# Editing an antibody Fv against a Ty3 transposon capsid-like domain

The target is a Ty3 transposon capsid-like protein domain-containing protein from *Tanacetum cinerariifolium*.

Target sequence (residues cited without a prefix): MKQLMTAEFCLVEEIQRMEYELCNLKVREYNIVAYTQRFNELALMCPRMVEPEKVKVDAYIQGLTENIKGEVNSSKPANLNEAMRMAHKLMEKKSQARD

Starting Fv (heavy chain H:, light chain L:, each numbered sequentially): VH: QVQLQQWGAGLLKPSETLSLTCAVYGGSFEDDKWSWIRQPPGKGLEWIGEIEYDGSTNYNPSLKSRVTISVDTSKNQFSLKLSSVTAADTAVYYCARAEKEDRVYLMDNWGQGTLVTVSS VL: DVVMTQSPLSLPVTPGEPASISCRSSQSSVKFNWPNFIDWYLQKPGQSPQLLIYLISNRASGVPDRFSGSGSGTDFTLKISRVEAEDVGVYYCMQLWFGLYTFGQGTKVEIK

Predicted complex (target, then binder):
């Protein structure tokens, strides 16, 4: 049983490094796709940090760039999927506006 | 071993712009973060901000309106500008490298420090 | 804003005896119930700061094993099992939280 879950059988130091990474995860270079992917990976590995769903949503929003963070937060997304959809939509608009 | 050397004007008048440069020797540049930290005489450390190789910056909110950090990748240098200085900005200024080691950043290399005095 | 509070601010020590420095983070866990990660620095007289401990308890390269870090929640401790004369200087705790580095006010360790 325990050996079938080797990804969850991380060393204490590995867990701390993932927690540290999640605490400081931010969107870089307008790359919302990479951010969202890494957020979901870290949330899976660190479930206690993202319970309940409201905390997960708030944590996801916290790592967004300032130019969209306020709008996503003001939309009061009910779950992570809503937050992600809004964030990706707004980031696409901001990337196009830079052109 | 990475070595940081810093320079810039050490005496300023109020309202001038502080300008310091830090050169990086013997190190990889791409994954690390590069910080400025200051220490008023006899007081503690205050982080000013950081820059990454791609030019992304992150500043202490208390200083953000006056701070610009930039990088010149062709020279392996990064710089600090702090505008509209007052006597409260008198401090020793340090540059530092936060080396990325397995997803964690370690601020393990510091420059020698530069005393900047703002006259009254 | 995170505030890092160290105690004591001044710590006279006798060589060979243990020493302990406390650091408390004001980081509110009300919004996020997330761990705090504390690093420790030593600034010896006339020198730039040097990293001692990262991620609460990991010694940086070349740091003697008489230095140890511990703690959780908002309360953290640096211990020196047997103080040596070379350990004098100012010790700072530091926290990185959502991209903001915040230092404690420092603890001056000196030989009495």
């Amino acid at each position: 049983m325990k050996q079938l879950m080797t990804a969850e059988f991380c060393l204490v130091e590995e867990i701390q490094r993932m927690e540290y990474e999640l605490c400081n995860l931010k969107v870089r270079e307008y790359n919302i796709v990479a951010y969202t992917q890494r957020f979901n990976e870290l949330a899976l590995m660190c479930p206690r940090m993202v319970e309940p769903e409201k905390v997960k949503v708030d944590a996801y929003i916290q790592g967004l760039t300032e130019n969209i963070k306020g709008e996503v937060n003001s939309s009061k997304p009910a779950n992570l999927n809503e937050a992600m959809r809004m964030a990706h939509k707004l980031m696409e608009k901001k990337s196009q506006a830079r052109d | 071993q990475v070595q940081l050397q810093q320079w810039g004007a050490g005496l300023l008048k109020p309202s001038e712009t502080l300008s310091l440069t830090c050169a990086v020797y013997g190190g990889s540049f791409e994954d690390d973060k590069w910080s400025w930290i200051r220490q008023p005489p006899g007081k503690g450390l205050e982080w000013i901000g950081e820059i990454e190789y791609d030019g992304s910056t992150n500043y202490n909110p208390s200083l953000k309106s006056r701070v610009t950090i930039s990088v010149d990748t062709s020279k392996n240098q990064f710089s600090l500008k702090l505008s509209s200085v007052t006597a409260a900005d008198t401090a020793v200024y340090y540059c530092a490298r936060a080396e990325k080691e397995d997803r964690v950043y370690l601020m393990d290399n510091w420059g020698q420090g530069t005393l900047v005095t703002v006259s009254s | 804003d995170v505030v890092m509070t160290q105690s004591p601010l001044s710590l006279p020590v006798t060589p060979g005896e243990p020493a302990s420095i406390s650091c408390r983070s004001s980081q509110s866990s009300v919004k996020f119930n997330w761990p705090n990660f504390i690093d420790w620095y030593l600034q010896k007289p006339g020198q730039s700061p040097q990293l001692l401990i990262y991620l609460i308890s990991n010694r940086a390269s070349g740091v003697p094993d008489r230095f140890s870090g511990s703690g959780s929640g908002t309360d953290f401790t640096l211990k020196i099992s047997r103080v040596e004369a070379e350990d004098v200087g100012v010790y700072y705790c530091m926290q990185l939280w959502f991209g903001l580095y915040t230092f404690g006010q420092g603890t001056k360790v000196e030989i009495k």

Nothing here is measured; every structure and outcome is a prediction.

## Round 1: L:W34L + L:G99L

Would I regret ordering L:W34L + L:G99L? Probably; predicted binding is far worse. In CDR-L1, L:W34 lies against L22, C23, M49 and A59 and hydrogen-bonds to the M49 backbone, while L:G99 in CDR-L3 bonds to N24 through its own backbone. The variant cannot be placed reliably. Losing the broad indole or the flexible glycine could be responsible.

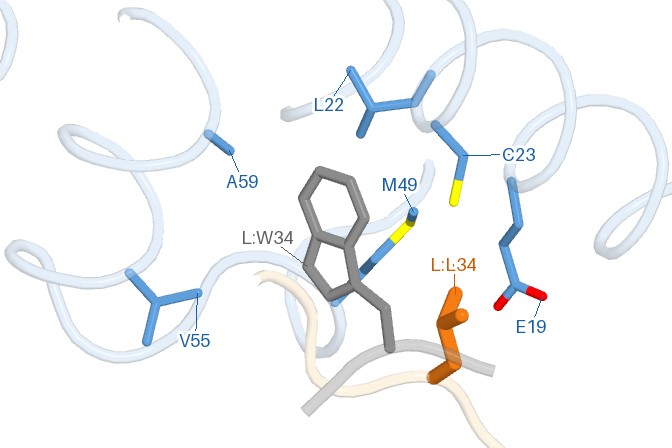
L:W34L near C23, M49 and A59, with the old side chain gray, the new one orange and target residues blue. Here and below, any dashes link polar atoms that lie close in one sampled model; the text counts only contacts that most of the models share.

## Round 2: L:F98L

Is L:F98L likely to hurt the interaction? No, it is predicted to stay about the same. Leucine keeps this CDR-L3 position's contact with Q62 and adds a backbone hydrogen bond to N24, while L:W34 loses touch with L22. The ring appears dispensable, but the starting design remains the current lead.

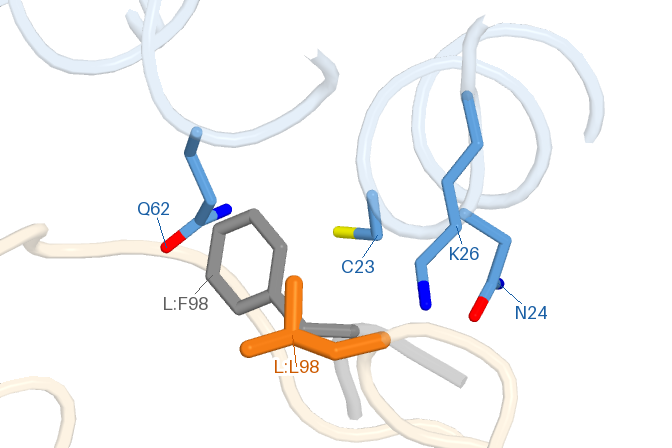
L:F98L beside N24 and Q62.

## Round 3: L:G99H

Is L:G99H a stronger or weaker binder than the current lead? Stronger, by prediction. Histidine keeps glycine's backbone bond to N24, adds a hydrogen bond to that residue's backbone, and rests against N24 and K26. A polar ring plausibly suits this polar helix end. The edit carries forward.

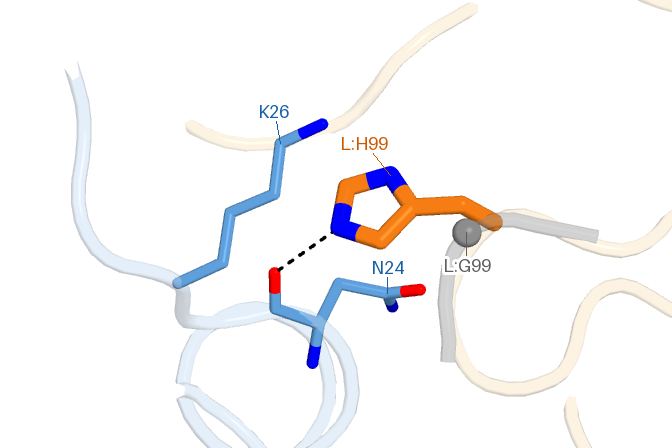
L:G99H with N24 and K26.

## Round 4: H:D102T + L:P35Y

Would H:D102T + L:P35Y make a stronger or weaker candidate? Much weaker, the prediction suggests. H:D102 in CDR-H3 holds R17 by a salt bridge and a backbone bond, and L:P35 in CDR-L1 sits against E19 and M49. Neither replacement keeps a consistent contact. The Fv shifts, and neighboring CDR-H3 residues release R17 and E14. The missing charge, the bulkier ring or both may be to blame.

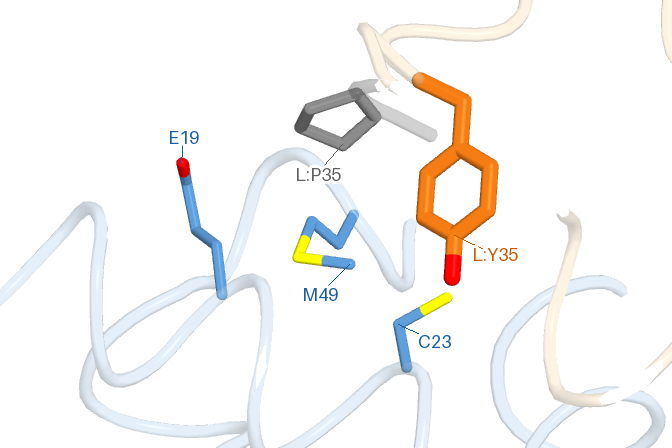
L:P35Y near E19, C23 and M49.

## Round 5: H:R103Y + L:F32Y

How does H:R103Y + L:F32Y fare against the current lead? Its predicted binding is worse. Tyrosine at H:103 still touches E21 but gives up the salt bridge to E14, which may matter more than escaping the like charges of R17 and R38. In CDR-L1, L:Y32 meets V55 instead of D58 and A59. The two effects cannot be separated.

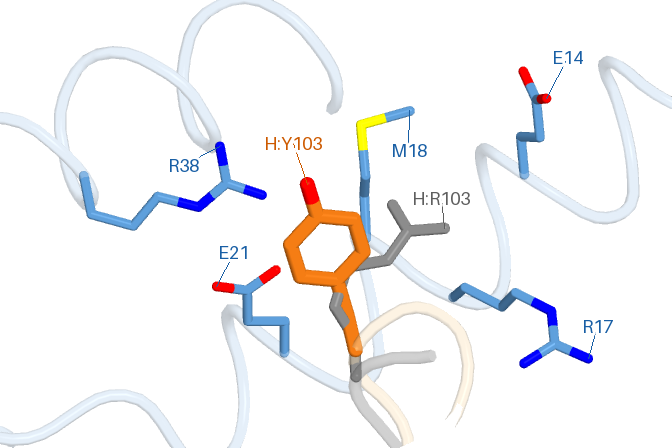
H:R103Y among E14, R17, E21 and R38.

## Round 6: H:E101L

Would I regret ordering H:E101L? Probably; binding is expected to weaken. This CDR-H3 position reaches R17 through its backbone, and leucine preserves that bond. Elsewhere, L:L96 leaves N24 and L:F32 gains Q62. These contacts do not clearly explain the decline.

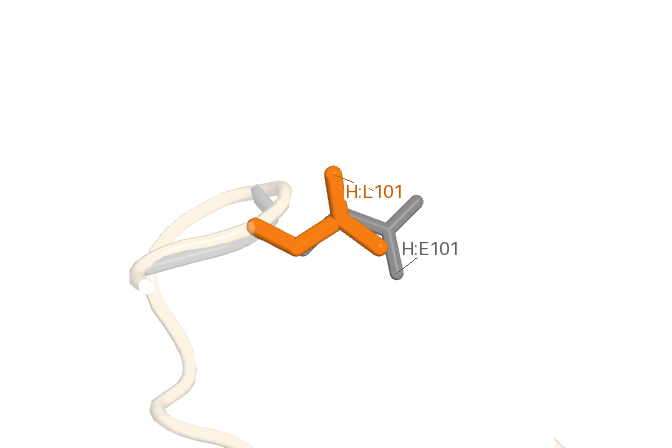
H:E101L, with no target residue near enough to be drawn.

## Round 7: L:F32R

Is L:F32R likely to hurt the interaction? Yes, it is predicted to. Phenylalanine lies against D58 and A59, whereas arginine finds no lasting partner despite the nearby acid. L:L96 and L:H99 also lose contacts with N24. This patch seems to favor a flat, nonpolar ring over a flexible charge.

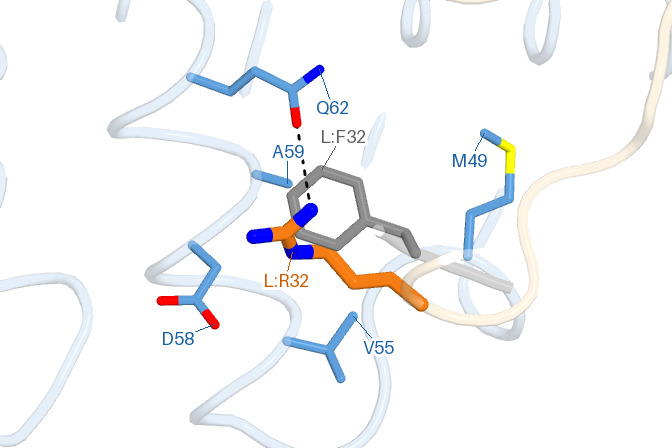
L:F32R near V55, D58, A59 and Q62.

## Round 8: H:N58I + L:L55Y

Is H:N58I + L:L55Y stronger or weaker than the current lead? Far weaker, as modelled. H:N58 in CDR-H2 only grazes K26, while L:L55 in CDR-L2 nestles against Q16 and Y20. The variant yields no trustworthy binding arrangement. Tyrosine may crowd the target helix, though the isoleucine could also contribute.

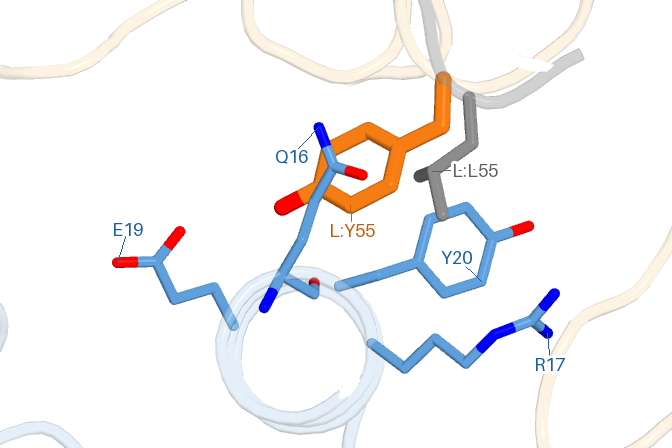
L:L55Y near Q16, R17, E19 and Y20, with the variant overlaid on the earlier design's pose.

## Round 9: H:K33D + L:F98L

Would H:K33D + L:F98L make a stronger or weaker candidate? Stronger, the prediction suggests. H:K33 in CDR-H1 has no regular partner, but aspartate forms a salt bridge with R28. H:E50 now pairs with K26, H:Y105 hydrogen-bonds to R28, and H:D54 bonds to the E29 backbone. L:L98 keeps Q62 but drops the contacts that phenylalanine makes with N24, K26 and G63 in the current lead.

Since L:F98L alone is neutral in round 2, the charge reversal beside a basic loop is the likelier cause, although it is never tested alone. Both edits carry forward.

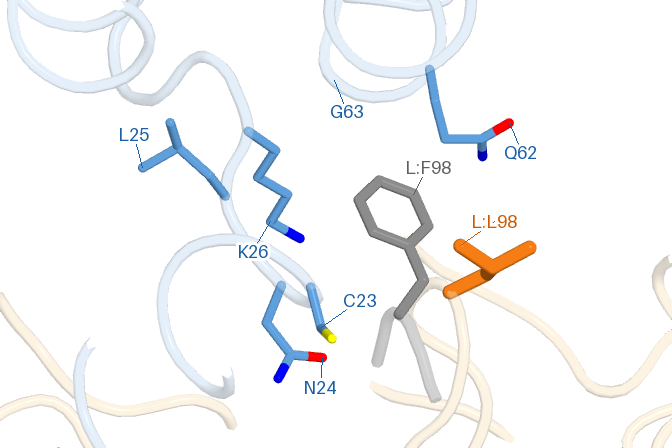
L:F98L among N24, K26, Q62 and G63.

## Round 10: H:Y105I

How does H:Y105I fare against the current lead? About equally in predicted binding. Isoleucine keeps this CDR-H3 position's backbone bond to Y20 and leans on that residue instead of R28. Tyrosine's hydrogen bond to R28 disappears, but the H:D31 backbone gains one, perhaps compensating. Tyrosine stays.

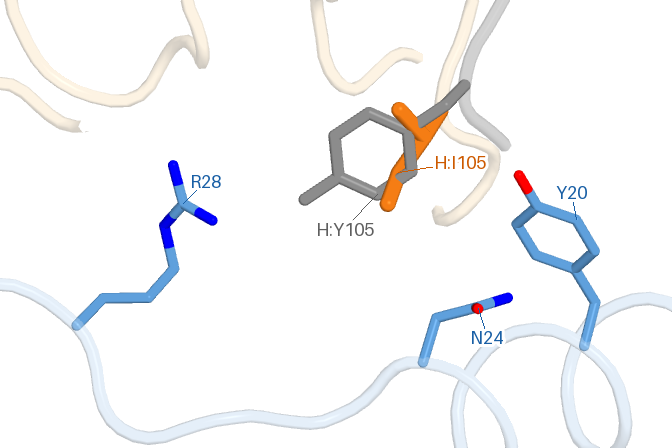
H:Y105I with Y20, N24 and R28.

## Round 11: H:Y53L

Would I regret ordering H:Y53L? Not really; predicted binding is essentially unchanged. Both side chains merely brush E29 from CDR-H2, so there is probably little to gain or lose. The edit is not kept.

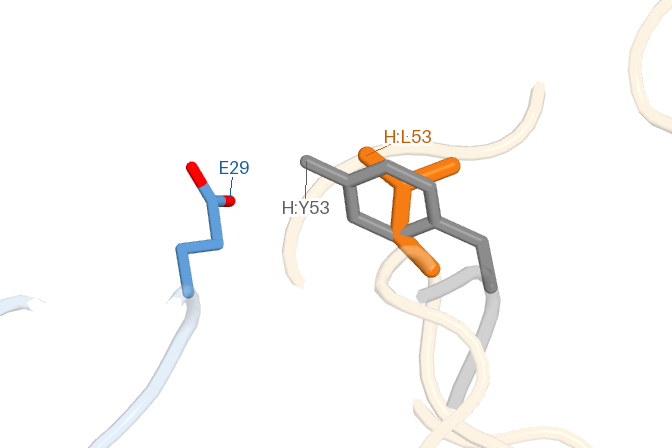
H:Y53L beside E29.

## Round 12: L:N58Q + L:L100T

Is L:N58Q + L:L100T likely to hurt the interaction? No, it is predicted to help. Glutamine, one carbon longer than asparagine, gives this CDR-L2 position a new contact with E13, and the framework residue L:Y54 gains a hydrogen bond to R17. Neither leucine nor threonine at L:100 in CDR-L3 holds the target consistently. Threonine could still act indirectly, so the pair shares the credit and carries forward.

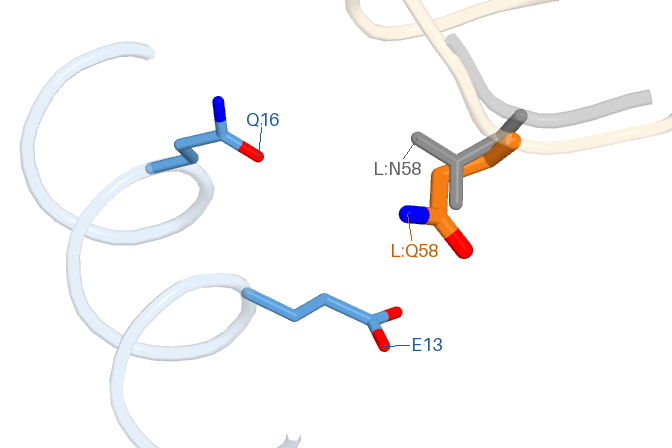
L:N58Q near E13 and Q16.

## Round 13: L:L55T

Is L:L55T stronger or weaker than the current lead? Far weaker, by prediction. Leucine spans Q16, R17 and Y20, while the shorter, more polar threonine holds none of them. The Fv changes position, and H:D102, H:R103 and L:Y54 each lose an interaction with R17. Together with round 8, this suggests a nonpolar site that fits leucine closely.

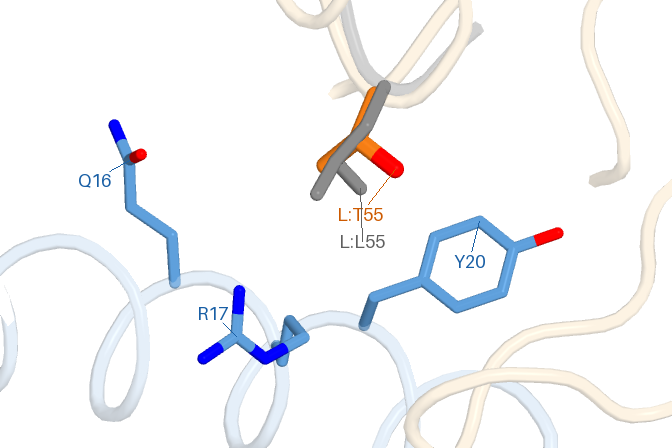
L:L55T with Q16, R17 and Y20.

## Round 14: L:L96N

Would L:L96N make a stronger or weaker candidate? Weaker, the prediction suggests. Leucine in CDR-L3 presses against N24, but asparagine only skims N24 and Y20. L:H99 regains its bond to the N24 backbone, apparently without making up the loss. Nonpolar bulk seems useful here even against a polar neighbor.

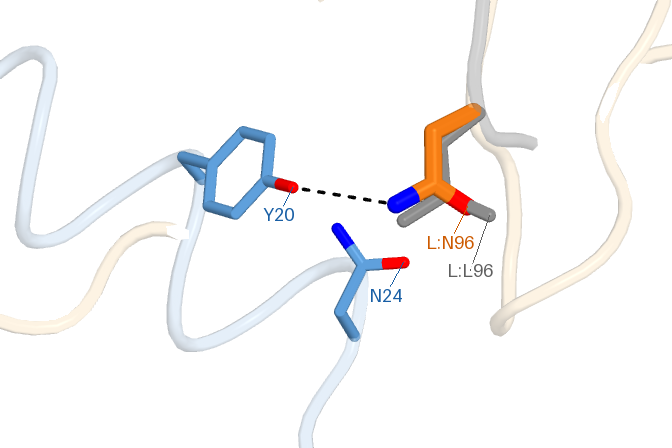
L:L96N near Y20 and N24.

## Round 15: L:H99G

How does L:H99G fare against the current lead? About equally in predicted binding. Glycine gives up histidine's contacts with N24 and K26 and makes no stable ones of its own. The benefit from round 3 thus seems to depend on context, perhaps fading once other residues secure the K26–R28 loop. Histidine stays.

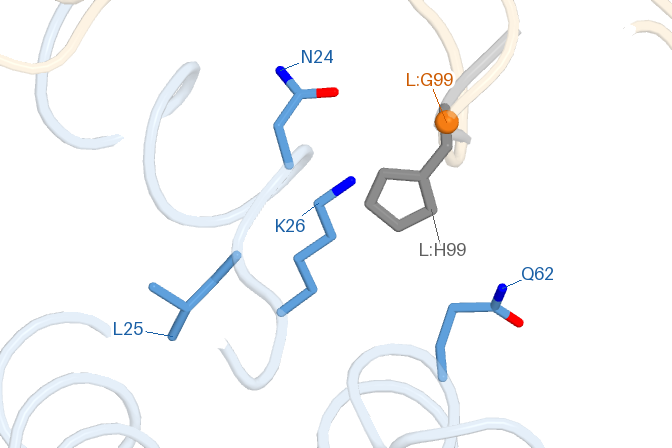
L:H99G beside N24 and K26.

## Round 16: H:D33H + H:D54Y

Would I regret ordering H:D33H + H:D54Y? Probably; predicted binding is far worse. Histidine loses the salt bridge to R28 and scarcely reaches N24 and K26. In CDR-H2, tyrosine lies against R28 and E29 but lacks aspartate's hydrogen bond to the E29 backbone. Removing two acids beside a basic loop is a plausible cause, though their shares are unknown.

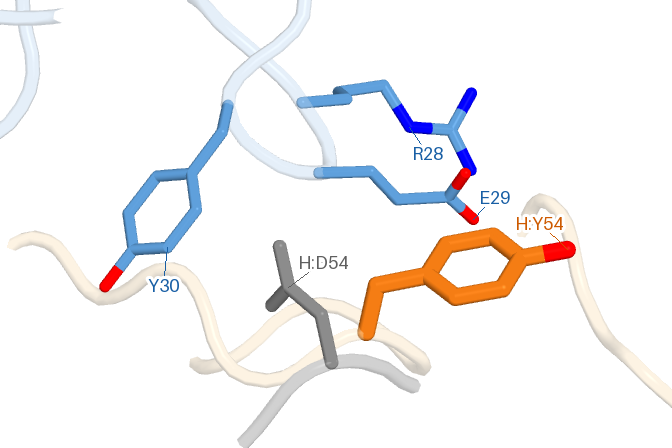
H:D54Y with R28, E29 and Y30.

## What this target wants from a binder

The best design comes from round 12 and carries H:K33D + L:N58Q + L:F98L + L:G99H + L:L100T. It is predicted to bind far better than the start, with a confidently modelled interface.

Final sequences: VH: QVQLQQWGAGLLKPSETLSLTCAVYGGSFEDDDWSWIRQPPGKGLEWIGEIEYDGSTNYNPSLKSRVTISVDTSKNQFSLKLSSVTAADTAVYYCARAEKEDRVYLMDNWGQGTLVTVSS VL: DVVMTQSPLSLPVTPGEPASISCRSSQSSVKFNWPNFIDWYLQKPGQSPQLLIYLISQRASGVPDRFSGSGSGTDFTLKISRVEAEDVGVYYCMQLWLHTYTFGQGTKVEIK

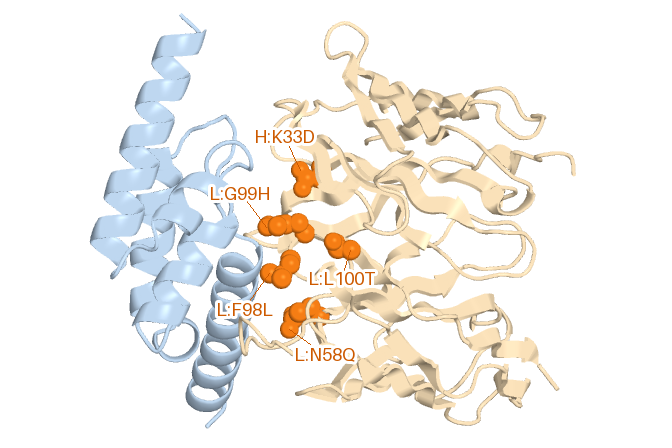
The final complex, with the target pale blue, the binder pale orange and side chains that differ from the start as orange spheres.

The predictions favor matched charges on the heavy chain. The acids H:D33, H:E50 and H:E52 meet the basic K26–R28 loop, with H:D54 bonding to the E29 backbone. Along the helix, H:D102 pairs with R17 and H:R103 with E14. Support for these choices comes from modelled contacts and paired edits.

On the light chain, they favor well-fitted nonpolar side chains: leucine at L:55 against Q16, R17 and Y20, leucine at L:96 against N24, and phenylalanine at L:32 against D58 and A59. Single edits support all three. L:W34 and L:P35 cover M49 and also look worth keeping, though each is changed only in a pair. L:Q58 and L:Y54 add polar reach toward E13 and R17.

H:53, H:105, L:98 and, in the final design, L:99 tolerate the alternatives tried. The predictions argue against stripping the heavy chain's acids, including H:E101, against small polar replacements for L:L55 or L:L96, and against arginine at L:32.